# Nanobody variants against a bacterial EthD domain-containing protein

Target, an EthD domain-containing protein: MVKAIYLIRRKSDLSTEDFHRYWRDVHGAIAARIPGLRRYVQCHAVTANGDQSEYDGAAEAWFDDMEAVRRAVASPEYAAARADEARFIDLDRTTLIFTEEVPILA

Starting nanobody (numbered sequentially along the chain): QVQLVESGGGLVRPGGSLRLSCAASGSTSGLSVMGWYRQAPGKQRELVARINSGGGTKYADSVKGRFTISRDNAKNAVYLQMNSLKPEDTAVYYCNAGLSSNGALSYWGQGTQVTVSS

The predicted pose of the binder on its target:
């Protein structure tokens, strides 16, 4: 099982509210169509005591393995999701990693 | 898989111009960031220019004003117009493309030689 973690920031011309609403209500349905996606979770950043995170959120996506990731990346559904990102994500400030989860407290 | 093939390199005199092309083939859907890196003998590979799928660009300070990156999303191609070439621009130029600006799941071309000499 491979987990993609995709850290994102909103475009500078979007409010925090508009970014989170678009991500949840519009982009979420587009990204959910990606083939081989076993689980998809949007982690929307929260503000504590007025503190602002550098990132506005993280997308978490699970695939069977890196071969499943490569097939997903080649799909038209993935292309549609990537094209939609230009509407709300600062594409120069993203971080994407592929991970294997190691449960410590199961 | 994605394959990247560079072309347009060669020998040019100082002050001259070259246009590099990089054609992406294979499973090219979802390539978010495309760009050019260069490596001179004995030096580390360095970013020259990159362009994201939304058209945002970034250039190395040493090439700003002289080089222009452009992208044709329909052809999955990226171009580097190199003007006012200097001997210091001599290097192997590599096309790069990937899923994220941090370089995740990225692909490299084999490189094309650019030589700027009298």
């Amino acid at each position: 099982m491979v987990k993609a973690i995709y850290l994102i920031r909103r475009k500078s011309d979007l409010s925090t509210e508009d970014f989170h609403r678009y991500w949840r209500d519009v982009h979420g349905a587009i990204a959910a169509r990606i083939p081989g996606l076993r689980r998809y979770v949007q982690c929307h950043a929260v503000t504590a005591n007025g503190d602002q995170s550098e990132y506005d959120g993280a997308a978490e996506a699970w695939f069977d393995d890196m071969e499943a990731v490569r097939r997903a990346v080649a799909s038209p559904e993935y292309a549609a999701a990537r094209a939609d990102e230009a509407r709300f994500i600062d594409l120069d400030r993203t971080t994407l990693i592929f991970t294997e989860e190691v449960p410590i407290l199961a | 898989q994605v394959q990247l093939v560079e072309s347009g390199g060669g020998l040019v005199r100082p002050g001259g111009s070259l246009r590099l092309s990089c054609a992406a083939s294979g499973s090219t859907s979802g390539l978010s960031v495309m760009g050019w890196y260069r490596q001179a003998p004995g030096k580390q590979r360095e970013l020259v220019a990159r362009i994201n799928s939304g058209g945002g660009t970034k250039y190395a300070d040493s090439v700003k004003g002289r080089f222009t990156i452009s992208r044709d999303n329909a052809k999955n191609a990226v171009y580097l117009q190199m003007n006012s070439l200097k001997p210091e621009d001599t290097a192997v130029y590599y096309c790069n493309a990937g899923l994220s600006s941090n370089g995740a799941l990225s692909y490299w071309g084999q490189g094309t030689q650019v030589t700027v000499s009298s």

All structures and binding outcomes here are predictions drawn from computed models of the interface, not measurements.

## CDR3 and the target's hydrophobic surface

Under the Leu99Trp variant, interaction with the target is predicted to be disfavoured relative to the starting design. In CDR3, Leu99 rests against the target's Val73, Tyr78 and Leu96, while its backbone hydrogen-bonds to Arg82. Tryptophan yields no reliable model of the complex, perhaps because its rigid rings do not fit a site that suits leucine.

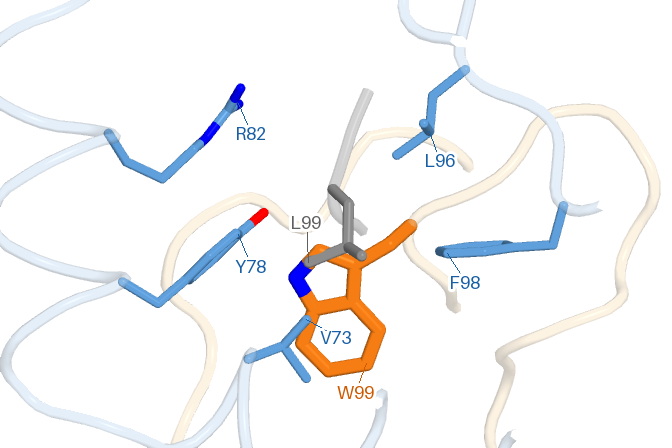
Leu99Trp beside target Val73, Tyr78, Arg82, Leu96 and Phe98, with the old side chain gray, the new one orange and target residues blue. In every panel, a dashed line is a polar contact in that particular model; some don't hold up in repeat predictions, and the text doesn't count them.

Should the binder carry Leu105Ser, its predicted affinity falls. Leu105 of CDR3 only grazes the target's Met66, Val69, Arg70, Val73 and Phe98, yet with serine the binder cannot be placed with confidence. Even loose cover of this mostly nonpolar patch may matter, and a small polar side chain would not provide it.

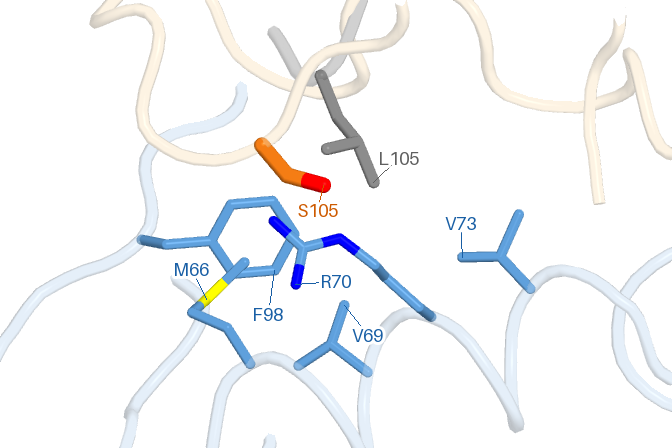
Leu105Ser with target Met66, Val69, Arg70, Val73 and Phe98.

## CDR1 and CDR2 along the helix and loop

The Thr28Ile variant, modelled in complex with the target, seemingly binds about as well as the starting design. Neither side chain at this CDR1 position makes a lasting contact, although the binder's Ser100 loses its contact with target Leu96. The edit is not kept.

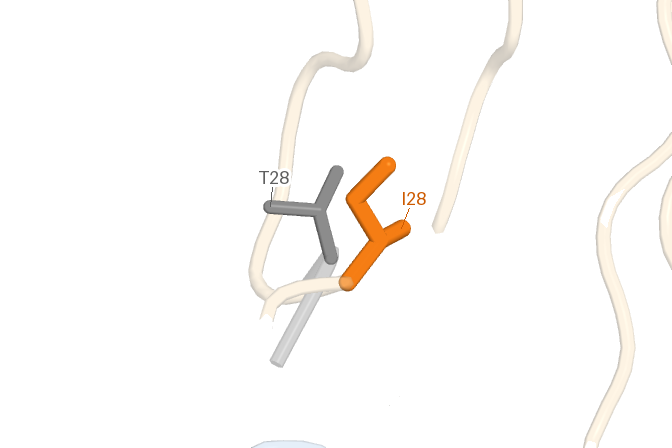
Thr28Ile, with no target residue near enough to be drawn.

Under Ser29Phe, binding is predicted to be disfavoured. Ser29 of CDR1 skims the target's Val73, Ala74, Ser75 and Ala79, and the phenylalanine variant has no dependable binding position. The loop probably runs too close to this helical surface to admit a ring.

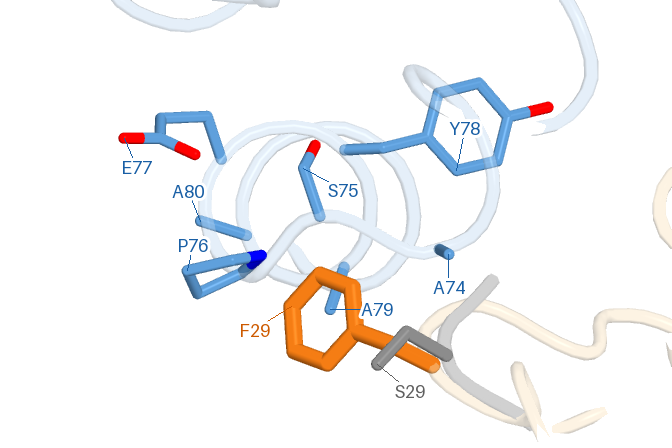
Ser29Phe laid onto the earlier design's pose, with target residues Ala74 through Ala80.

Should the binder carry Arg50Phe, its affinity is expected to hold roughly steady. Arg50 of CDR2 only brushes target Asp92, and phenylalanine makes no consistent contact, so the opposite charges appear to contribute little. The binder's Asn52 shifts its packing from target Leu91 to Asp92, Ser100 loses a hydrogen bond to Thr94, and Ser101 stops packing against Asp92. Arginine stays.

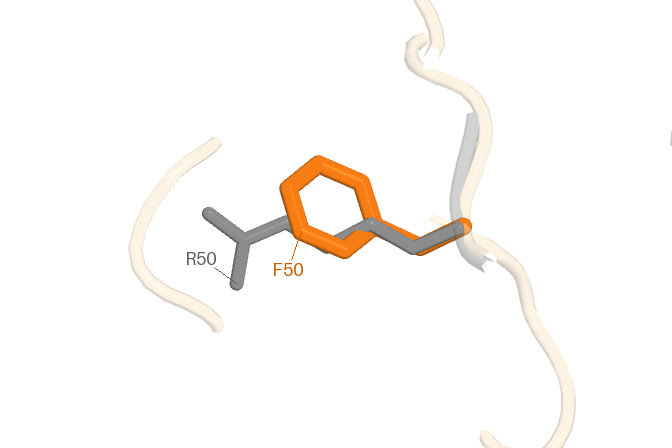
Arg50Phe with the old binder laid onto the new pose and no target residue near enough to be drawn.

The modelled Ser32Trp variant is seemingly a weaker binder. Ser32 of CDR1 hydrogen-bonds to target Arg82, whereas tryptophan leaves the arrangement of the complex uncertain. The edit removes the bonding hydroxyl and probably crowds the arginine.

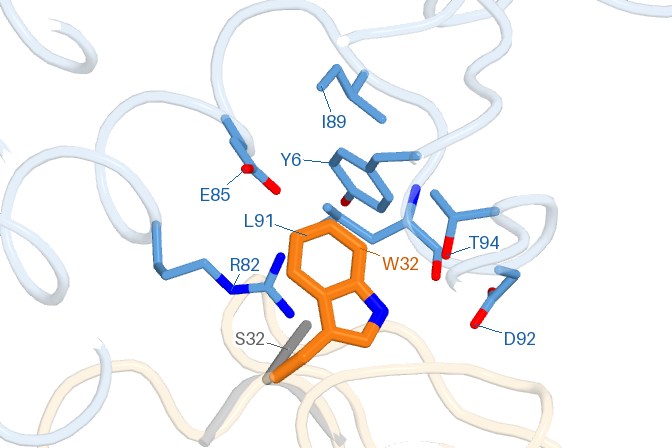
Ser32Trp laid onto the earlier design's pose, near target Arg82, Glu85, Leu91, Asp92 and Thr94.

Under Ser27Thr, the predicted interaction is essentially unaffected. Both residues lie against target Ala74, so the extra methyl group in CDR1 seems to be tolerated without adding anything. The starting design remains the best design so far.

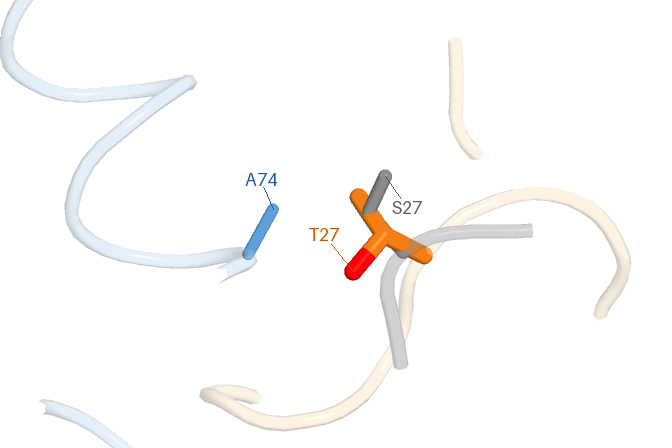
Ser27Thr beside target Ala74.

Should the binder carry Ser29Ala/Leu31Phe/Ser32Asn, its predicted affinity rises sharply, and this becomes the best design so far. All three edits lie in CDR1. Ala29 lightly touches the target's Ala79 and Arg82, and Phe31 grazes Arg82 where leucine had no regular partner. Asn32 lies against Arg82 in place of serine's hydrogen bond, while the binder's Ser27 leaves target Ala74. The loop may fit more snugly around the arginine, but no single edit can be credited.

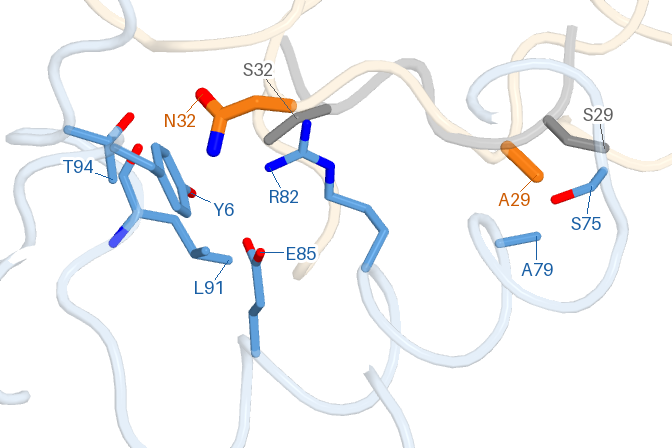
Ser32Asn and Ser29Ala near target Ser75, Ala79, Arg82, Leu91 and Thr94.

## The surface around target Arg82 and Leu96

The Asn32Ser/Leu99Phe/Asn102Ser variant is, in the model, a much weaker binder than the best design so far. Ser32 regains its hydrogen bond to target Arg82. Phe99 meets the target's Val73 and Tyr78 but lacks leucine's contacts with Leu96 and Phe98 and its backbone bond to Arg82. Ser102, like the asparagine before it, only skims the target's strand. The binder shifts, and its Asn52 loses both the Leu91 contact and the hydrogen bond to Asp92. New contacts with target Ala79 and Asp92 apparently do not compensate.

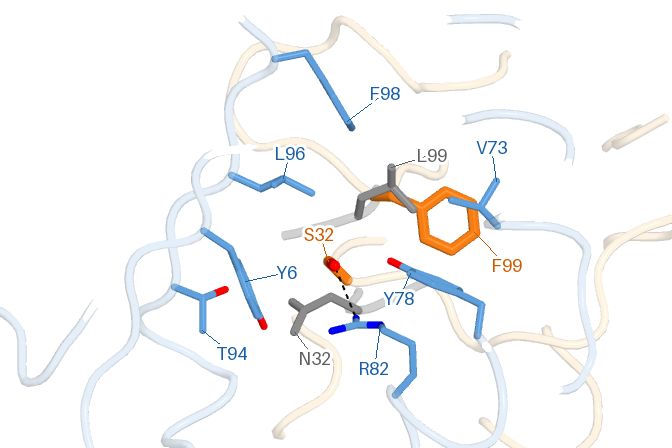
Leu99Phe and Asn32Ser with target Val73, Tyr78, Arg82, Leu96 and Phe98.

Under Phe31Ile/Leu99Arg/Ser101Asn, interaction is predicted to be strongly disfavoured. Ile31 loses the light touch on target Arg82, and Arg99 keeps only Val73 among leucine's partners. In CDR3, Asn101 trades serine's hydrogen bonds to target Asp92 and Thr94 for a contact with Thr95 and bonds to the Leu96 backbone. The binder moves: Asn32 leaves target Arg82 and Asn52 leaves Leu91 and Asp92, which is met instead by the binder's Ser53, Gly54 and Asn73. A charge in the nonpolar site at position 99 is a plausible cause, though it is not tested alone.

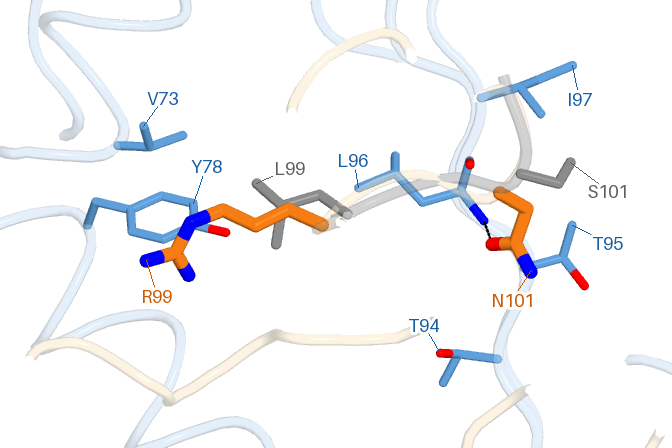
Ser101Asn and Leu99Arg, with the old binder laid onto the new pose, near target Val73, Tyr78, Thr94, Thr95 and Leu96.

Should the binder carry Asn32Leu/Ser53Tyr/Leu99Trp, its computed affinity falls steeply. All three original residues contact target Arg82, with Ser53 reaching it from CDR2, and no credible complex emerges once they are replaced. Crowding is a reasonable inference, but tryptophan at position 99 is unfavourable even alone, so the effect of the other edits is unknown.

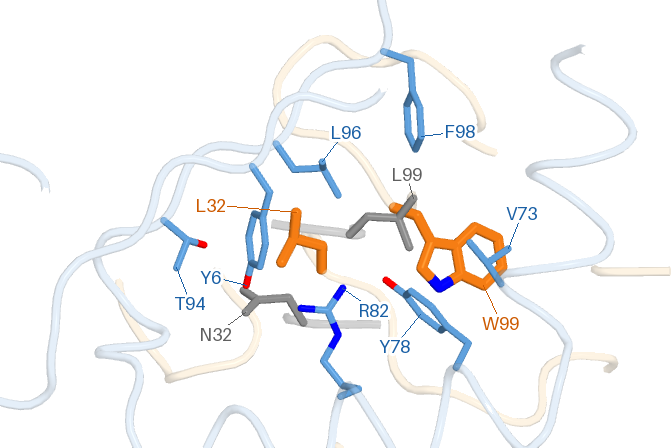
Leu99Trp and Asn32Leu with target Val73, Tyr78, Arg82, Leu96 and Phe98.

The modelled Gly30Phe variant is seemingly a far weaker binder. Gly30 of CDR1 hydrogen-bonds to target Arg82 through its backbone, and phenylalanine gives no trustworthy placement. Glycine may allow a close approach or a backbone turn that a bulky residue hinders.

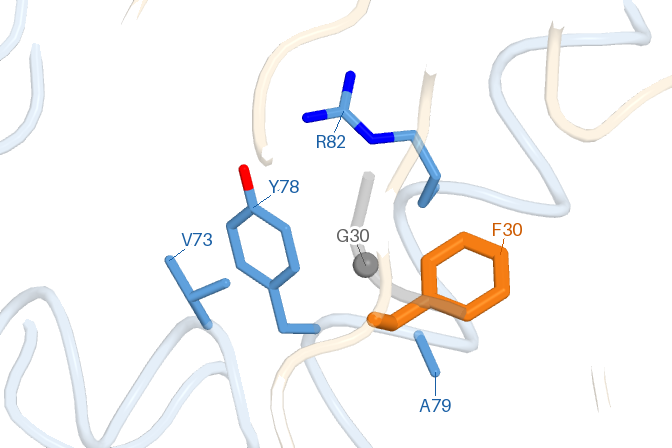
Gly30Phe laid onto the earlier design's pose, with target Val73, Tyr78, Ala79 and Arg82.

## CDR3 and its neighbours across the loop, strand and helices

Under Ser101Pro, interaction is predicted to be favoured, and the edit joins the three CDR1 edits in the best design so far. Proline gives up serine's hydrogen bonds to the target's Asp92 and Thr94 but still sits against Asp92. The binder's Leu105 gains a contact with target Arg70, while Ser100 loses one with Leu96. Lost hydrogen bonds do not explain a gain, but proline restricts the backbone and may hold CDR3 in a shape suited to binding.

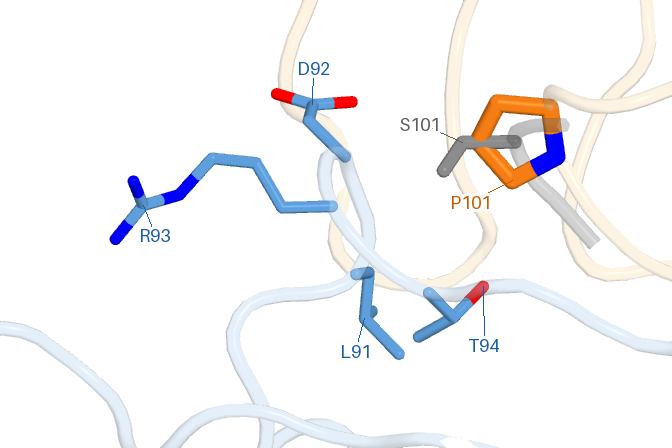
Ser101Pro beside target Leu91, Asp92, Arg93 and Thr94.

Should the binder carry Leu99Phe alone, its predicted affinity drops sharply. Leucine now reaches the target's Val73, Tyr78, Leu96 and Phe98 and retains its backbone bond to Arg82, whereas phenylalanine produces no well-defined complex. Both are hydrophobic, which suggests that this site also selects for size and shape.

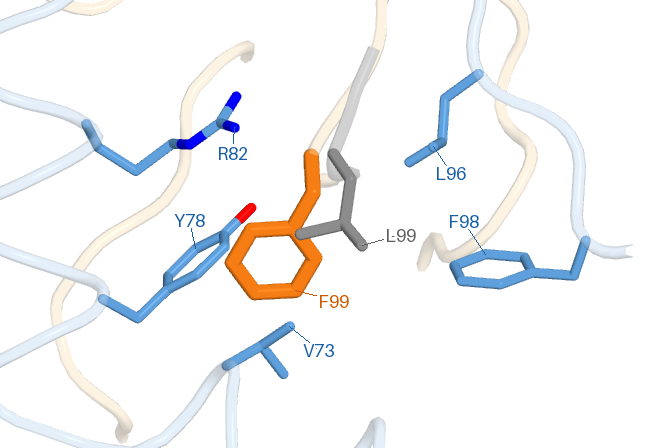
Leu99Phe with target Val73, Tyr78, Arg82, Leu96 and Phe98.

The Gly30Asn/Asn32Asp/Pro101Leu variant, as modelled, is a much weaker binder. Asn30 preserves the backbone bond to target Arg82, and Leu101 still rests on Asp92. Asp32 forms a salt bridge with Arg82 but loses asparagine's packing and its hydrogen bond to the Leu91 backbone. The binder's Ser27 and Ala29 gain contacts along the target's helical face, yet Asn52 loses Leu91, and both Ser53 and the Leu99 backbone lose Arg82. The salt bridge seems not to offset these losses, which cannot be assigned to one edit.

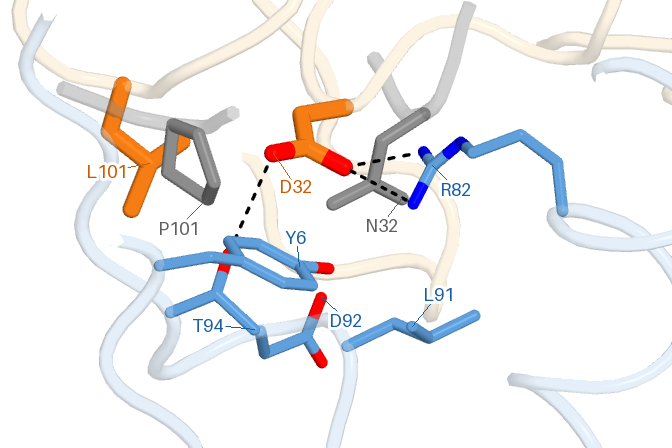
Asn32Asp and Pro101Leu with target Arg82, Leu91, Asp92 and Thr94.

Under Tyr107Asp, binding is expected to be strongly disfavoured. Tyr107, at the end of CDR3, only brushes target Arg70, and aspartate forms no stable contact despite its complementary charge. So faint a contact does not explain the size of the loss; tyrosine may help support the loop.

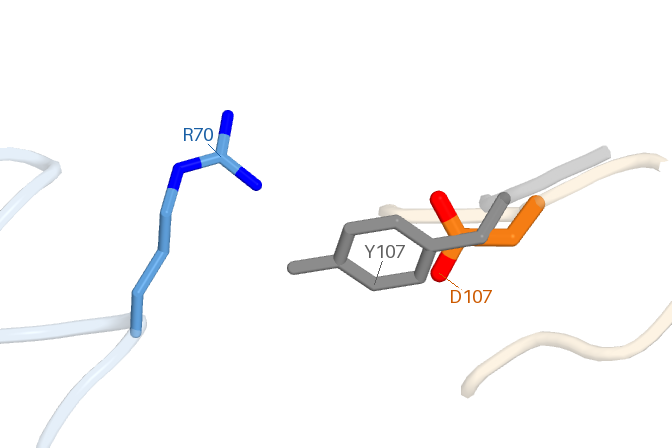
Tyr107Asp beside target Arg70.

Should the binder carry Gly30Leu/Leu99Phe/Asn102Trp, its predicted affinity falls greatly. Gly30 and Leu99 both bond to target Arg82, while Asn102 lies against Thr95 and hydrogen-bonds to the Leu96 backbone. With larger side chains at all three positions, the model finds no convincing binding mode. Leu99Phe is very unfavourable by itself, so the other edits cannot be judged separately.

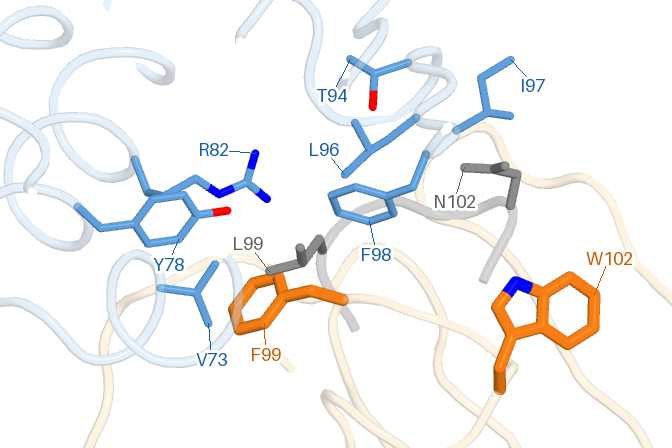
Leu99Phe and Asn102Trp with target Val73, Tyr78, Arg82, Leu96, Ile97 and Phe98.

## The CDR2 and CDR1 flanks

The modelled Asn52Tyr variant is seemingly a far weaker binder. Asn52 of CDR2 contacts target Leu91 and hydrogen-bonds to Asp92. Tyrosine merely leans on Asp92, and the binder's neighbouring Ser53 loses target Arg82. The short amide probably supplies a bonding geometry that the longer aromatic side chain cannot reproduce.

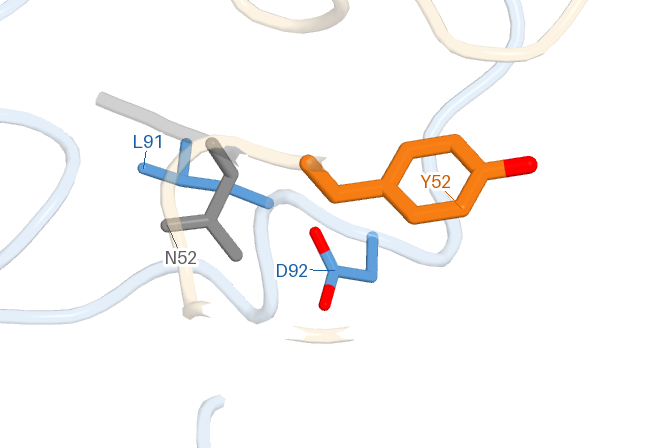
Asn52Tyr with target Leu91 and Asp92.

Under Thr28Ile, now made on the design carrying Ser29Ala/Leu31Phe/Ser32Asn/Ser101Pro, interaction is predicted to be favoured, and the edit is kept. Position 28 still has no lasting target contact, but the binder's Phe31 now settles against target Val73. Isoleucine may act indirectly by shaping CDR1. Its lack of benefit in the starting design suggests that the effect depends on the surrounding residues.

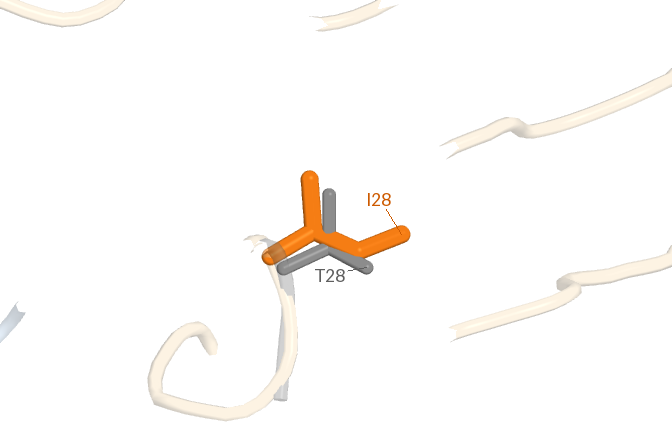
Thr28Ile, with no target residue within drawing range.

## The interface as a whole

The best design overall carries Thr28Ile/Ser29Ala/Leu31Phe/Ser32Asn/Ser101Pro. Its interface is modelled with confidence, and it is predicted to bind far better than the starting design.

Final sequence: QVQLVESGGGLVRPGGSLRLSCAASGSIAGFNVMGWYRQAPGKQRELVARINSGGGTKYADSVKGRFTISRDNAKNAVYLQMNSLKPEDTAVYYCNAGLSPNGALSYWGQGTQVTVSS

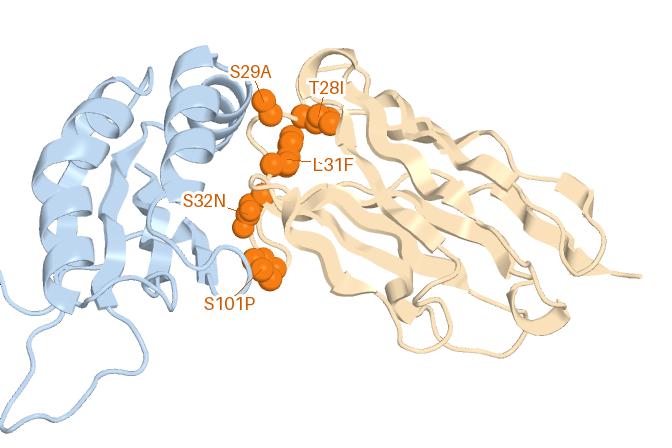
The final complex, with the target pale blue, the binder pale orange and side chains that differ from the start shown as orange spheres.

The predictions favour leucine at binder position 99, set among the target's Val73, Tyr78, Leu96 and Phe98 with its backbone bonded to Arg82. Every variant with an aromatic or charged residue there fares worse. Nonpolar cover continues through the binder's Phe31 on Val73, Ala104 on Leu96 and Leu105 on Arg70.

Around target Arg82, the models favour compact, uncharged residues: Gly30 for its backbone bond, with Asn32 and Ser53 alongside and Ala29 against nearby Ala79. On the target's loop and strand, they favour a short amide at binder position 52 for Leu91 and Asp92, and proline at 101 against Asp92 and Thr94. The binder's Ser100 and Asn102 supply hydrogen bonds to Thr94 and the Leu96 backbone. Ile28 and Tyr107 are also preferred, despite little or no direct contact.

The predictions argue against aromatic rings at binder positions 29, 30, 32, 52 and 99, and against serine at 105. Neither variant that places an aspartate near a target arginine improves predicted binding, so close fit appears a better guide here than charge pairing.